# A minibinder against ribonuclease VapC

This site on VapC, a ribonuclease from Hyphomicrobiales, mixes several kinds of chemistry. Aromatic and aliphatic side chains lie beside arginines, an aspartate and exposed backbone groups, so a binder has to cover greasy surface while accommodating the charges and hydrogen-bonding groups around it.

Target sequence: MSRFVVDASIVLKWFFDEGDRAEARALLASGASLLAPTLVQAEVANALWKKKRAGAMTVEDAIHICAQLPPFFQRLFPVEPLLPVAIELSFRLDHAIYDCIYLSLARETDCPFLTADRRLARKAAGERDLPPILSLDHWRP

Starting binder, 75 residues: SEEEFRAKRARAVQLAFLQKEAEQEAAAASSGSSSSPNFVKFDSEEEYDEAVKSALEDNPEDFSPEEMEEILKQQ

In silico complex, binder last:
Amino acid sequence: MSRFVVDASIVLKWFFDEGDRAEARALLASGASLLAPTLVQAEVANALWKKKRAGAMTVEDAIHICAQLPPFFQRLFPVEPLLPVAIELSFRLDHAIYDCIYLSLARETDCPFLTADRRLARKAAGERDLPPILSLDHWRP
Amino acid sequence: SEEEFRAKRARAVQLAFLQKEAEQEAAAASSGSSSSPNFVKFDSEEEYDEAVKSALEDNPEDFSPEEMEEILKQQ
């Protein structure tokens, strides 16, 4: 059974029709096991706050969506143990720490990292100590 | 193993979510798309629990009886 680390960009596509929903749905239908750092919960909550600012989200619905997240995952990993590797990657790649926490988890679990962020994928493409970084249109075996 | 069980529990939740999405799409198609919400939503904990139970029952090839019993106990 395939295992993937996923970030908030993937999670949001499960709840909202923001493009690539068919591919995000196919990921859920595939039976793949999903992993993420607990950071994903905060990032989803922040995206919901942005939707609230746009008039598209109530506080009650945002709380409800966030409460549903943990059961989607085989496991959510605490951030603190991921930080040493994440910091090393952040400095090496000259990239913000938040994305590097996902890379740290991907490396620690030896699982591909699935993200909608093509810029991150390109920036990390030459790194020999990282598992594949995949997009929704290229995740399938 | 504990990892395998967590994967199976997550699978049941994922299947329940997909079923809810399909139901919302069907309802929107019937009503001419005036329905809300704009996202997948369970209206209650009871509805969510029933959806998980239905997902287990509808996919017996994915879950052993022991796994189904344990997943339902943890709800």

The binder initially meets the target through its first helix and a loop around binder positions 39 to 42. All structures and effects on binding here come from prediction, so they are presumably reasonable guesses but are not measurements. Each design is made from the best design so far and compared with it. Mutations always refer to the binder.

## D58E

Binder D58, in the second helix, makes no consistent contact with the target. For the D58E variant, the predicted binding affinity holds about steady. E58 also stays off the interface, so lengthening it while keeping the charge probably matters little. The starting design is retained.

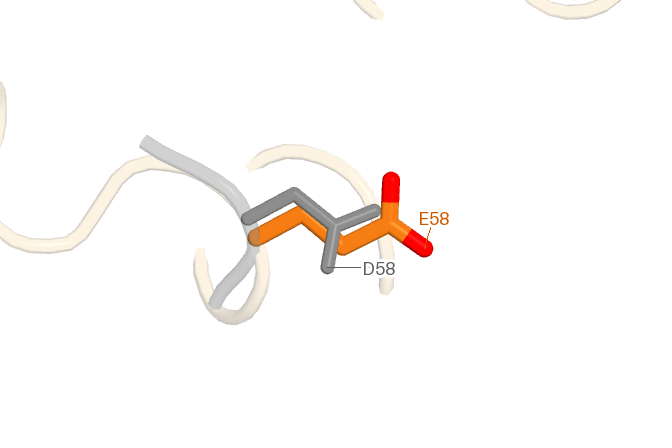
D58E, with the old side chain gray and the new one orange; target residues, blue in these close-ups, are too distant to appear. Here and below, any dashes link polar atoms that lie close in one sampled model; a bond that most other predictions lack is treated as absent in the text.

## F17R+E25Q+F39L

In the first helix, F17 rests against target W14, F15, L28 and F72, and E25 forms a salt bridge with target R25. Loop residue F39 covers target F15, F16, D61 and I65.

This variant is predicted to bind far more loosely and is dropped. It has no reliable modelled placement. Putting a charge into a hydrophobic patch, removing a salt bridge and shrinking the loop's aromatic residue could each contribute.

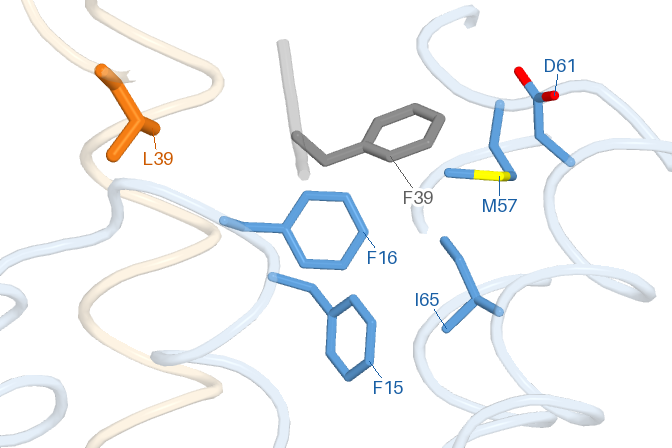
F39L overlaid on the earlier pose, with target F15, F16, D61 and I65.

## E21P

E21, in the first helix, forms salt bridges with target R21 and R25. The binder bearing E21P is expected to engage the target much less tightly than the best design so far, and is set aside.

Its position on the target becomes uncertain. Proline lacks both the negative charge and the backbone NH that a helix needs, so lost charge pairing and a distorted helix are both plausible causes.

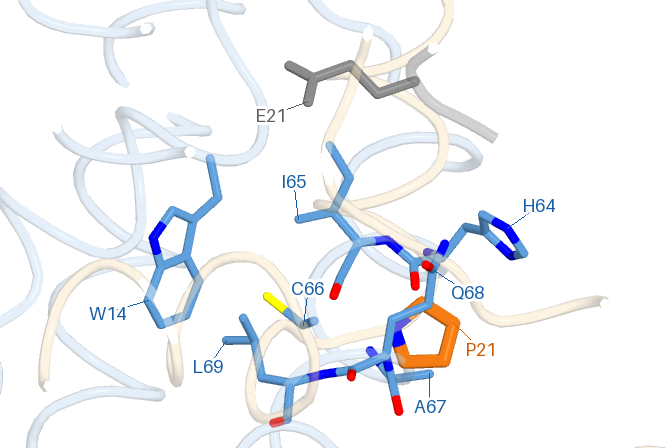
E21P overlaid on the earlier pose, with target W14, H64, I65 and Q68.

## K41A

Loop residue K41 forms a salt bridge with target D61. For the K41A variant, the predicted affinity improves, making it the best design so far.

A41 only grazes target I65 and Q68, but neighboring binder F42 gains a backbone hydrogen bond and close contact with target Q68. A small side chain may let the loop settle better. Exposed salt bridges often contribute little, because water solvates both partners well.

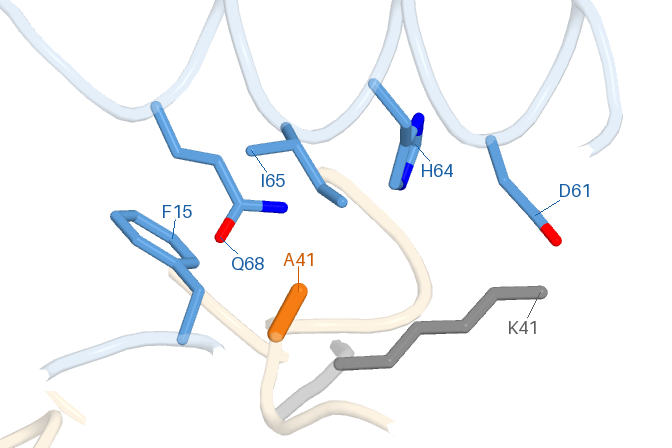
K41A with target F15, D61, H64, I65 and Q68.

## R6T+F17V+E21H

In the first helix, R6 lies against target Q74 and near the like charge of target R75. F17 covers the target's aromatic patch, and E21 pairs with its arginines.

The model has this variant binding far more loosely, with no dependable arrangement of the complex, and it is discarded. Valine probably covers too little of the patch, and mostly neutral histidine is a poor partner for arginine, though their effects cannot be separated from that of R6T.

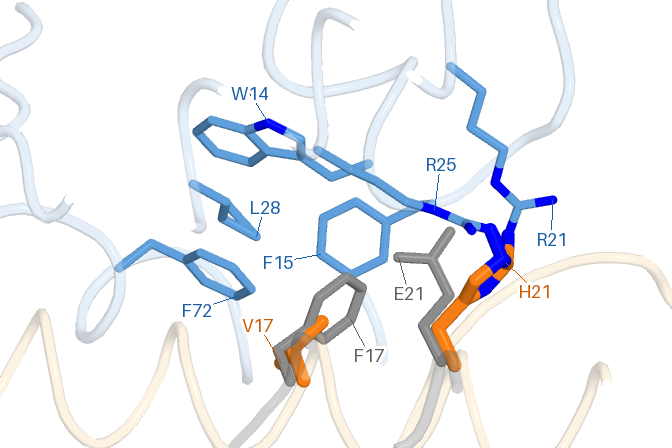
E21H and F17V with target W14, F15, R21, R25, L28 and F72.

## Q14A+F17M+E21P

Q14, in the first helix, touches target L28 and hydrogen-bonds to the backbone of target F72. F17 and E21 contact the aromatic patch and the arginines, respectively.

The binder bearing these mutations is predicted to engage the target much less tightly, and is not kept. No trustworthy pose emerges. E21P is already damaging alone, so this says little about Q14A or F17M.

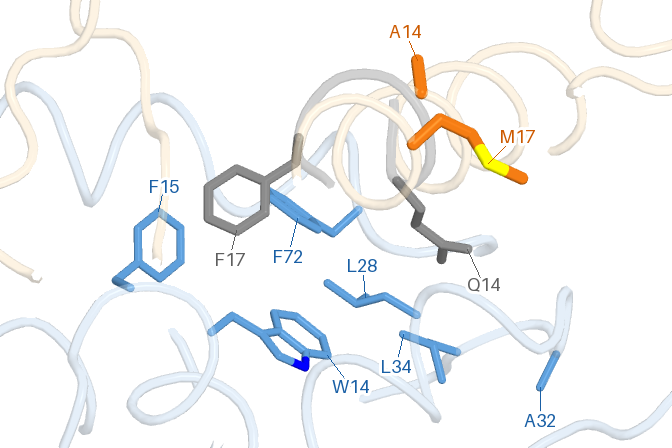
F17M and Q14A overlaid on the earlier pose, with target W14, F15, L28 and F72.

## E3D+F17Y+S44D

Near the start of the first helix, E3 forms a salt bridge with target R3 and a backbone hydrogen bond to target Q74. F17 sits on the aromatic patch, and loop residue S44 brushes target H64.

For this variant, the computed affinity declines sharply, and the mutations are dropped. D3 keeps the hydrogen bond but loses the salt bridge, and D44 has no lasting contact. Y17 preserves the phenylalanine's contacts and adds a hydrogen bond to the backbone of target W14. Burying a hydroxyl may be costly, but the contacts do not readily explain so large a decline.

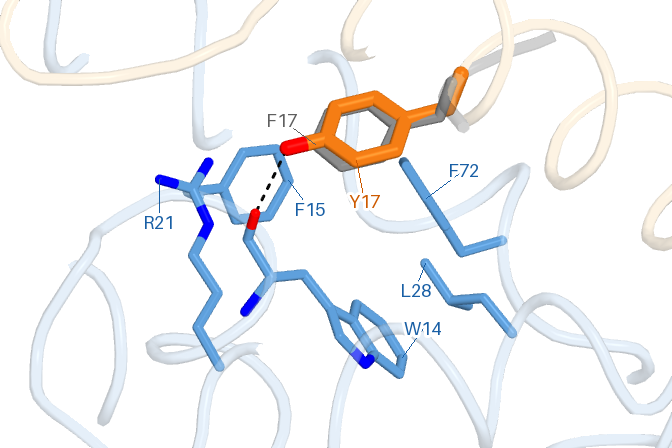
F17Y with target W14, F15, R21, L28 and F72.

## V13D

V13, in the first helix, lies against target P71 and F72. V13D is predicted to make binding far looser and is not adopted.

The model cannot place this binder with confidence. Since the mutation stands alone, the position is clearly sensitive in the prediction. Aspartate would probably shed water against a nonpolar surface with no compensating charge, and it also favors helices poorly.

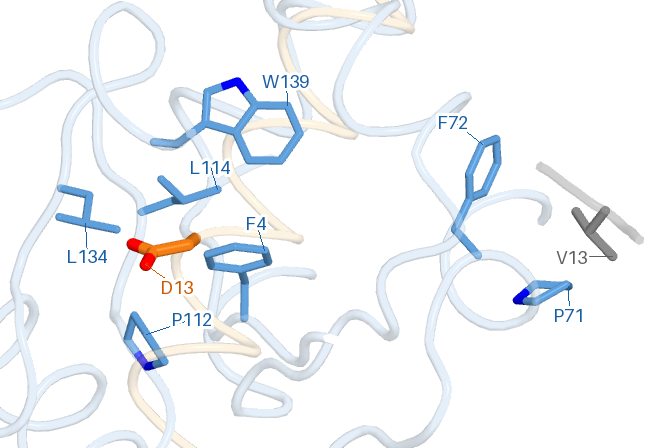
V13D overlaid on the earlier pose, with target residues including P71 and F72.

## F39W+A41R+F42S

In the loop, F39 now contacts target F16, M57, D61 and I65, while A41 grazes target I65 and Q68. The backbone of F42 hydrogen-bonds to target H64 and Q68.

The binder bearing this loop is expected to engage the target much less tightly, and is set aside. W39 contacts target F15, F16 and I65 and hydrogen-bonds to the backbone of target F15. R41 only skims target D61 and H64, and S42 touches target H64 without the earlier hydrogen bonds. Binder V40 loses its backbone bond to target F15, and binder E21 its salt bridge to target R21. The loop seems to have shifted out of register.

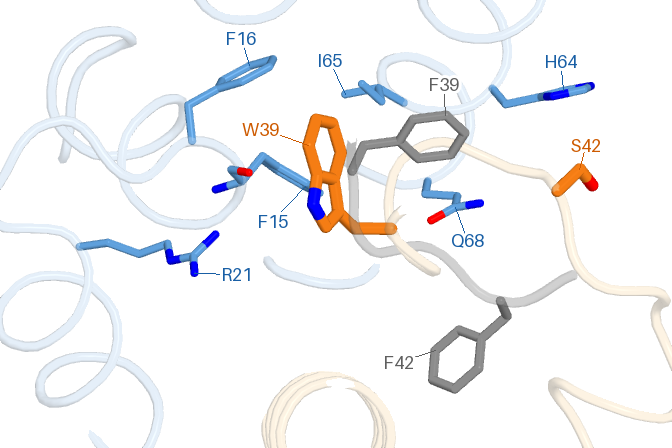
F39W and F42S, with the old binder overlaid on the new pose, beside target F15, F16, H64, I65 and Q68.

## R6Q+A10S+A51L

R6 touches target Q74 near the positive target R75, and A10, one helical turn along, lies against target F73. A51, in the second helix, is off the interface.

For this variant, the predicted affinity improves, and all three mutations enter the best design so far. Q6 and S10 keep their predecessors' packing, L51 remains away from the target, and binder R9 gains hydrogen bonds to the backbone of target P71 and F73. Relieving repulsion from target R75 may let the helix sit better, although no single mutation can be credited.

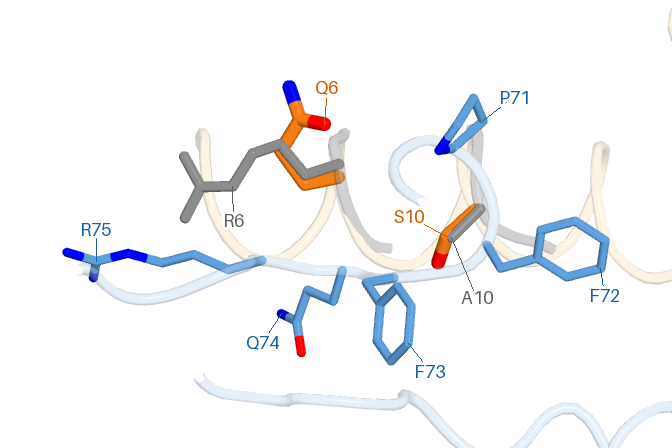
A10S and R6Q with target P71, F72, F73, Q74 and R75.

## R9A+V13R+V40A

R9 hydrogen-bonds to the backbone of target P71 and F73, and V13 rests on target P71. Loop residue V40 bonds backbone to backbone with target F15.

This variant is modelled as binding far more loosely, has no well-defined pose and is dropped. Alanine cannot supply R9's hydrogen bonds, and V13R, like V13D, puts a charge against nonpolar surface. V40A could in principle keep a backbone bond, so its role is less clear.

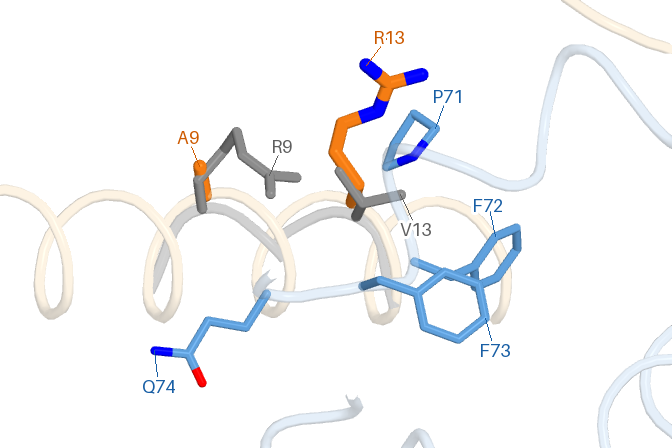
V13R and R9A with target P71, F72, F73 and Q74.

## S10L+F17I+F42L

S10 touches target F73, F17 covers the aromatic patch, and F42 holds the loop against target H64 and Q68. The binder bearing these mutations is predicted to engage the target much less tightly, and is discarded.

Its placement is unreliable. All the new residues are hydrophobic, so shape may be the issue: leucine could crowd position 10, and branched isoleucine cannot reproduce a flat ring.

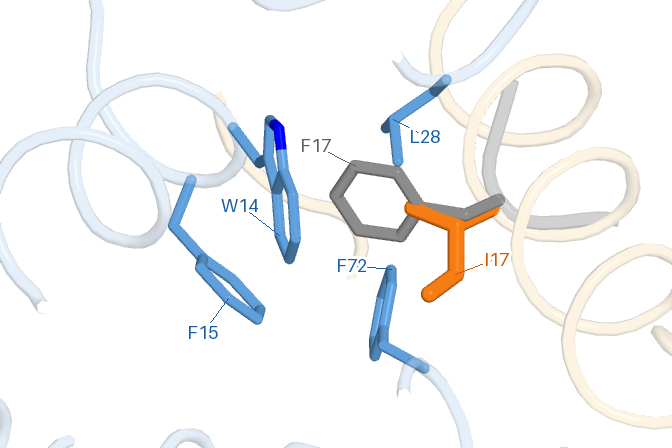
F17I overlaid on the earlier pose, with target W14, F15, L28 and F72.

## A7T+Q14L+E21Q

Along the first helix, A7 touches target Q74, Q14 contacts target L28 and the backbone of target F72, and E21 pairs with target R21 and R25.

For this variant, the computed affinity declines steeply, and it is not kept. T7 only brushes target S33 and Q74, and binder E3 loses its hydrogen bond to the latter. L14 lies against target L28 and F72 without a hydrogen bond, while Q21 trades the salt bridges for a hydrogen bond to target R25. Retained packing apparently cannot make up for the weakened polar contacts.

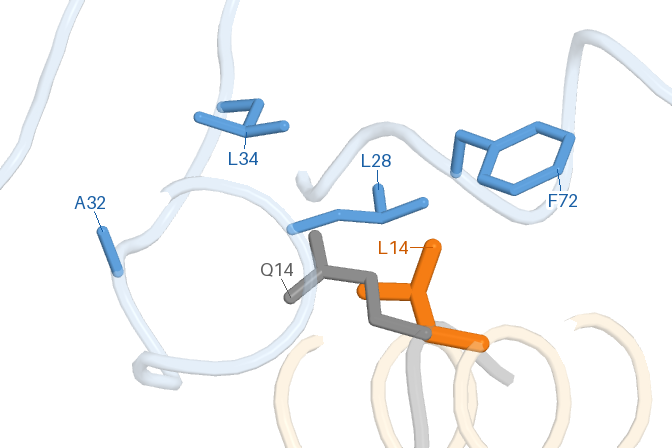
Q14L with target L28, A32, L34 and F72.

## Q6V+F17L+Y48L

Q6 lies against target Q74 and F17 against the aromatic patch, while Y48, in the second helix, grazes target P71. This variant is expected to bind far more loosely and is set aside.

The model finds no convincing pose. Leucine may cover the patch less well than phenylalanine, and valine is a weaker helix former than glutamine, but neither change is tested alone.

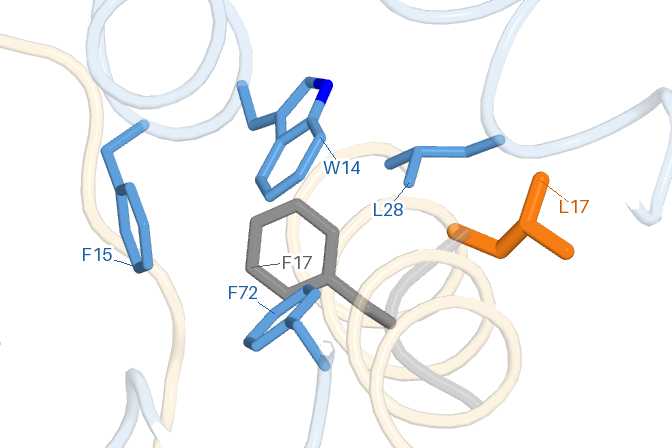
F17L overlaid on the earlier pose, with target W14, F15, L28 and F72.

## A7S+F17R+F42H

A7 contacts target Q74, F17 the aromatic patch, and F42 target H64 and Q68. The binder bearing these mutations is predicted to engage the target much less tightly, and is dropped.

The arrangement of the complex is uncertain. Each mutation makes a contact residue more polar, and arginine facing the hydrophobic patch is a likely contributor.

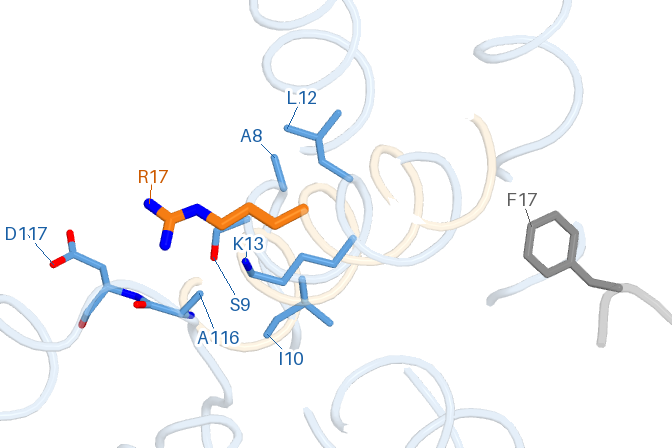
F17R overlaid on the earlier pose, with target residues including I10, L12, K13 and D117.

## S10V+E21R+Y48F

S10 touches target F73, E21 pairs with the target's arginines, and Y48 lightly contacts target P71. For this variant, the predicted affinity falls a long way, and it is not adopted.

V10 reaches target F72, F73 and Q74, and F48 rests on target P71. Binder R21 hydrogen-bonds to the backbone of target W14 but sits near the like charges of target R21 and R25. Binder A7 loses target Q74, and binder Q14 moves its hydrogen bond from target F72 to target A32. Repulsion and a displaced helix probably outweigh the added packing.

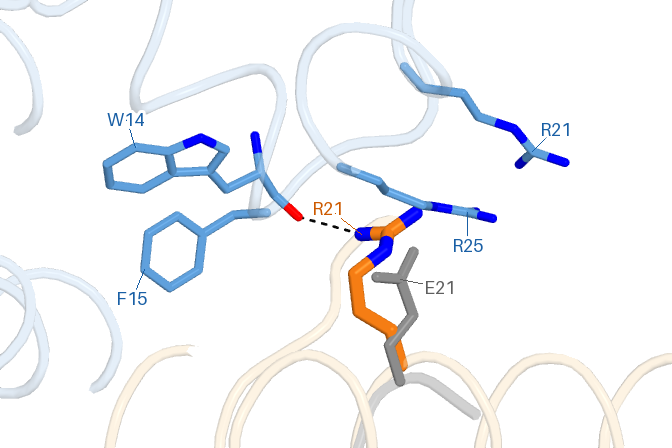
E21R with target W14, F15, R21 and R25.

## Y48M+M68R+Q74S

Y48 grazes target P71, while binder M68 and Q74, in the third helix, have no stable target contact. This variant is predicted to bind more tightly and becomes the best design so far.

M48 makes fuller contact with target P71, and binder A41 now lies against target F15. Flexible methionine may fit the proline ring better than tyrosine does. Binder R68 and S74 stay off the interface, but indirect contributions from them cannot be excluded.

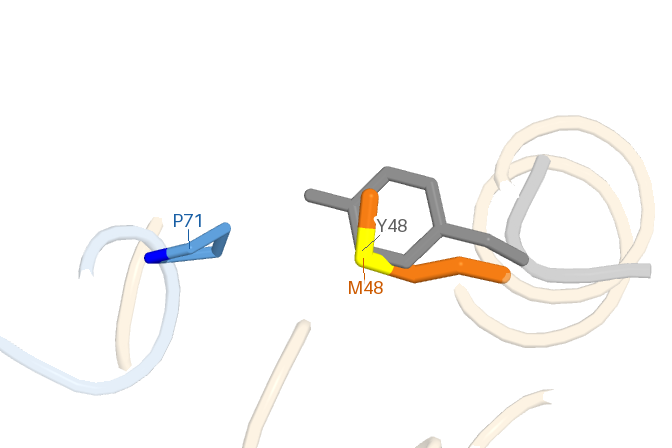
Y48M with target P71.

## The resulting binder

The best design overall carries R6Q+A10S+K41A+Y48M+A51L+M68R+Q74S. It is predicted to bind far better than the starting design, with a confidently modelled interface.

Final sequence: SEEEFQAKRSRAVQLAFLQKEAEQEAAAASSGSSSSPNFVAFDSEEEMDELVKSALEDNPEDFSPEEREEILKSQ

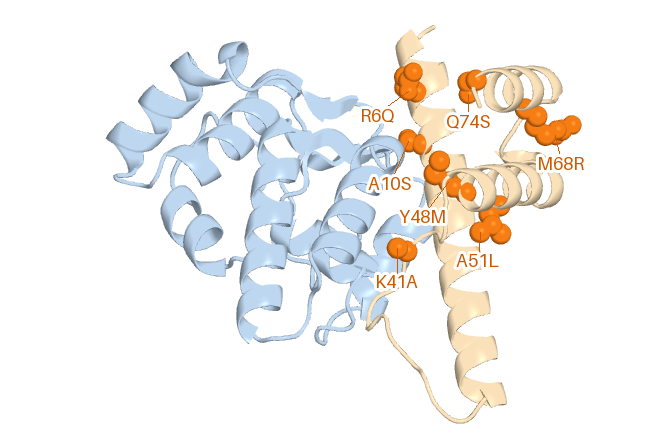
The final complex, with the target pale blue, the binder pale orange and side chains that differ from the start as orange spheres.

## What the target wants

On the binder's first helix, the predictions favor phenylalanine at 17 against target W14, F15, L28 and F72, a compact nonpolar residue at 13 against target P71, and glutamate at 21 between target R21 and R25. Every replacement of F17 fares much worse, though always alongside other mutations. R9 and Q14 supply hydrogen bonds to the target backbone from P71 to F73. Small residues at binder positions 7 and 10, and neutral glutamine at 6, appear to suit the surface around target F73 to R75.

In the binder's loop, they favor F39 against target F16 and I65, alanine at 41, and a backbone positioned so that V40 bonds to target F15 and F42 to target H64 and Q68. Methionine at binder position 48 adds contact with target P71.

The predictions disfavor charge against the hydrophobic surface, proline within the first helix, positive residues beside the target's arginines, and extra bulk that disturbs backbone hydrogen bonds. A salt bridge to target D61 appears dispensable.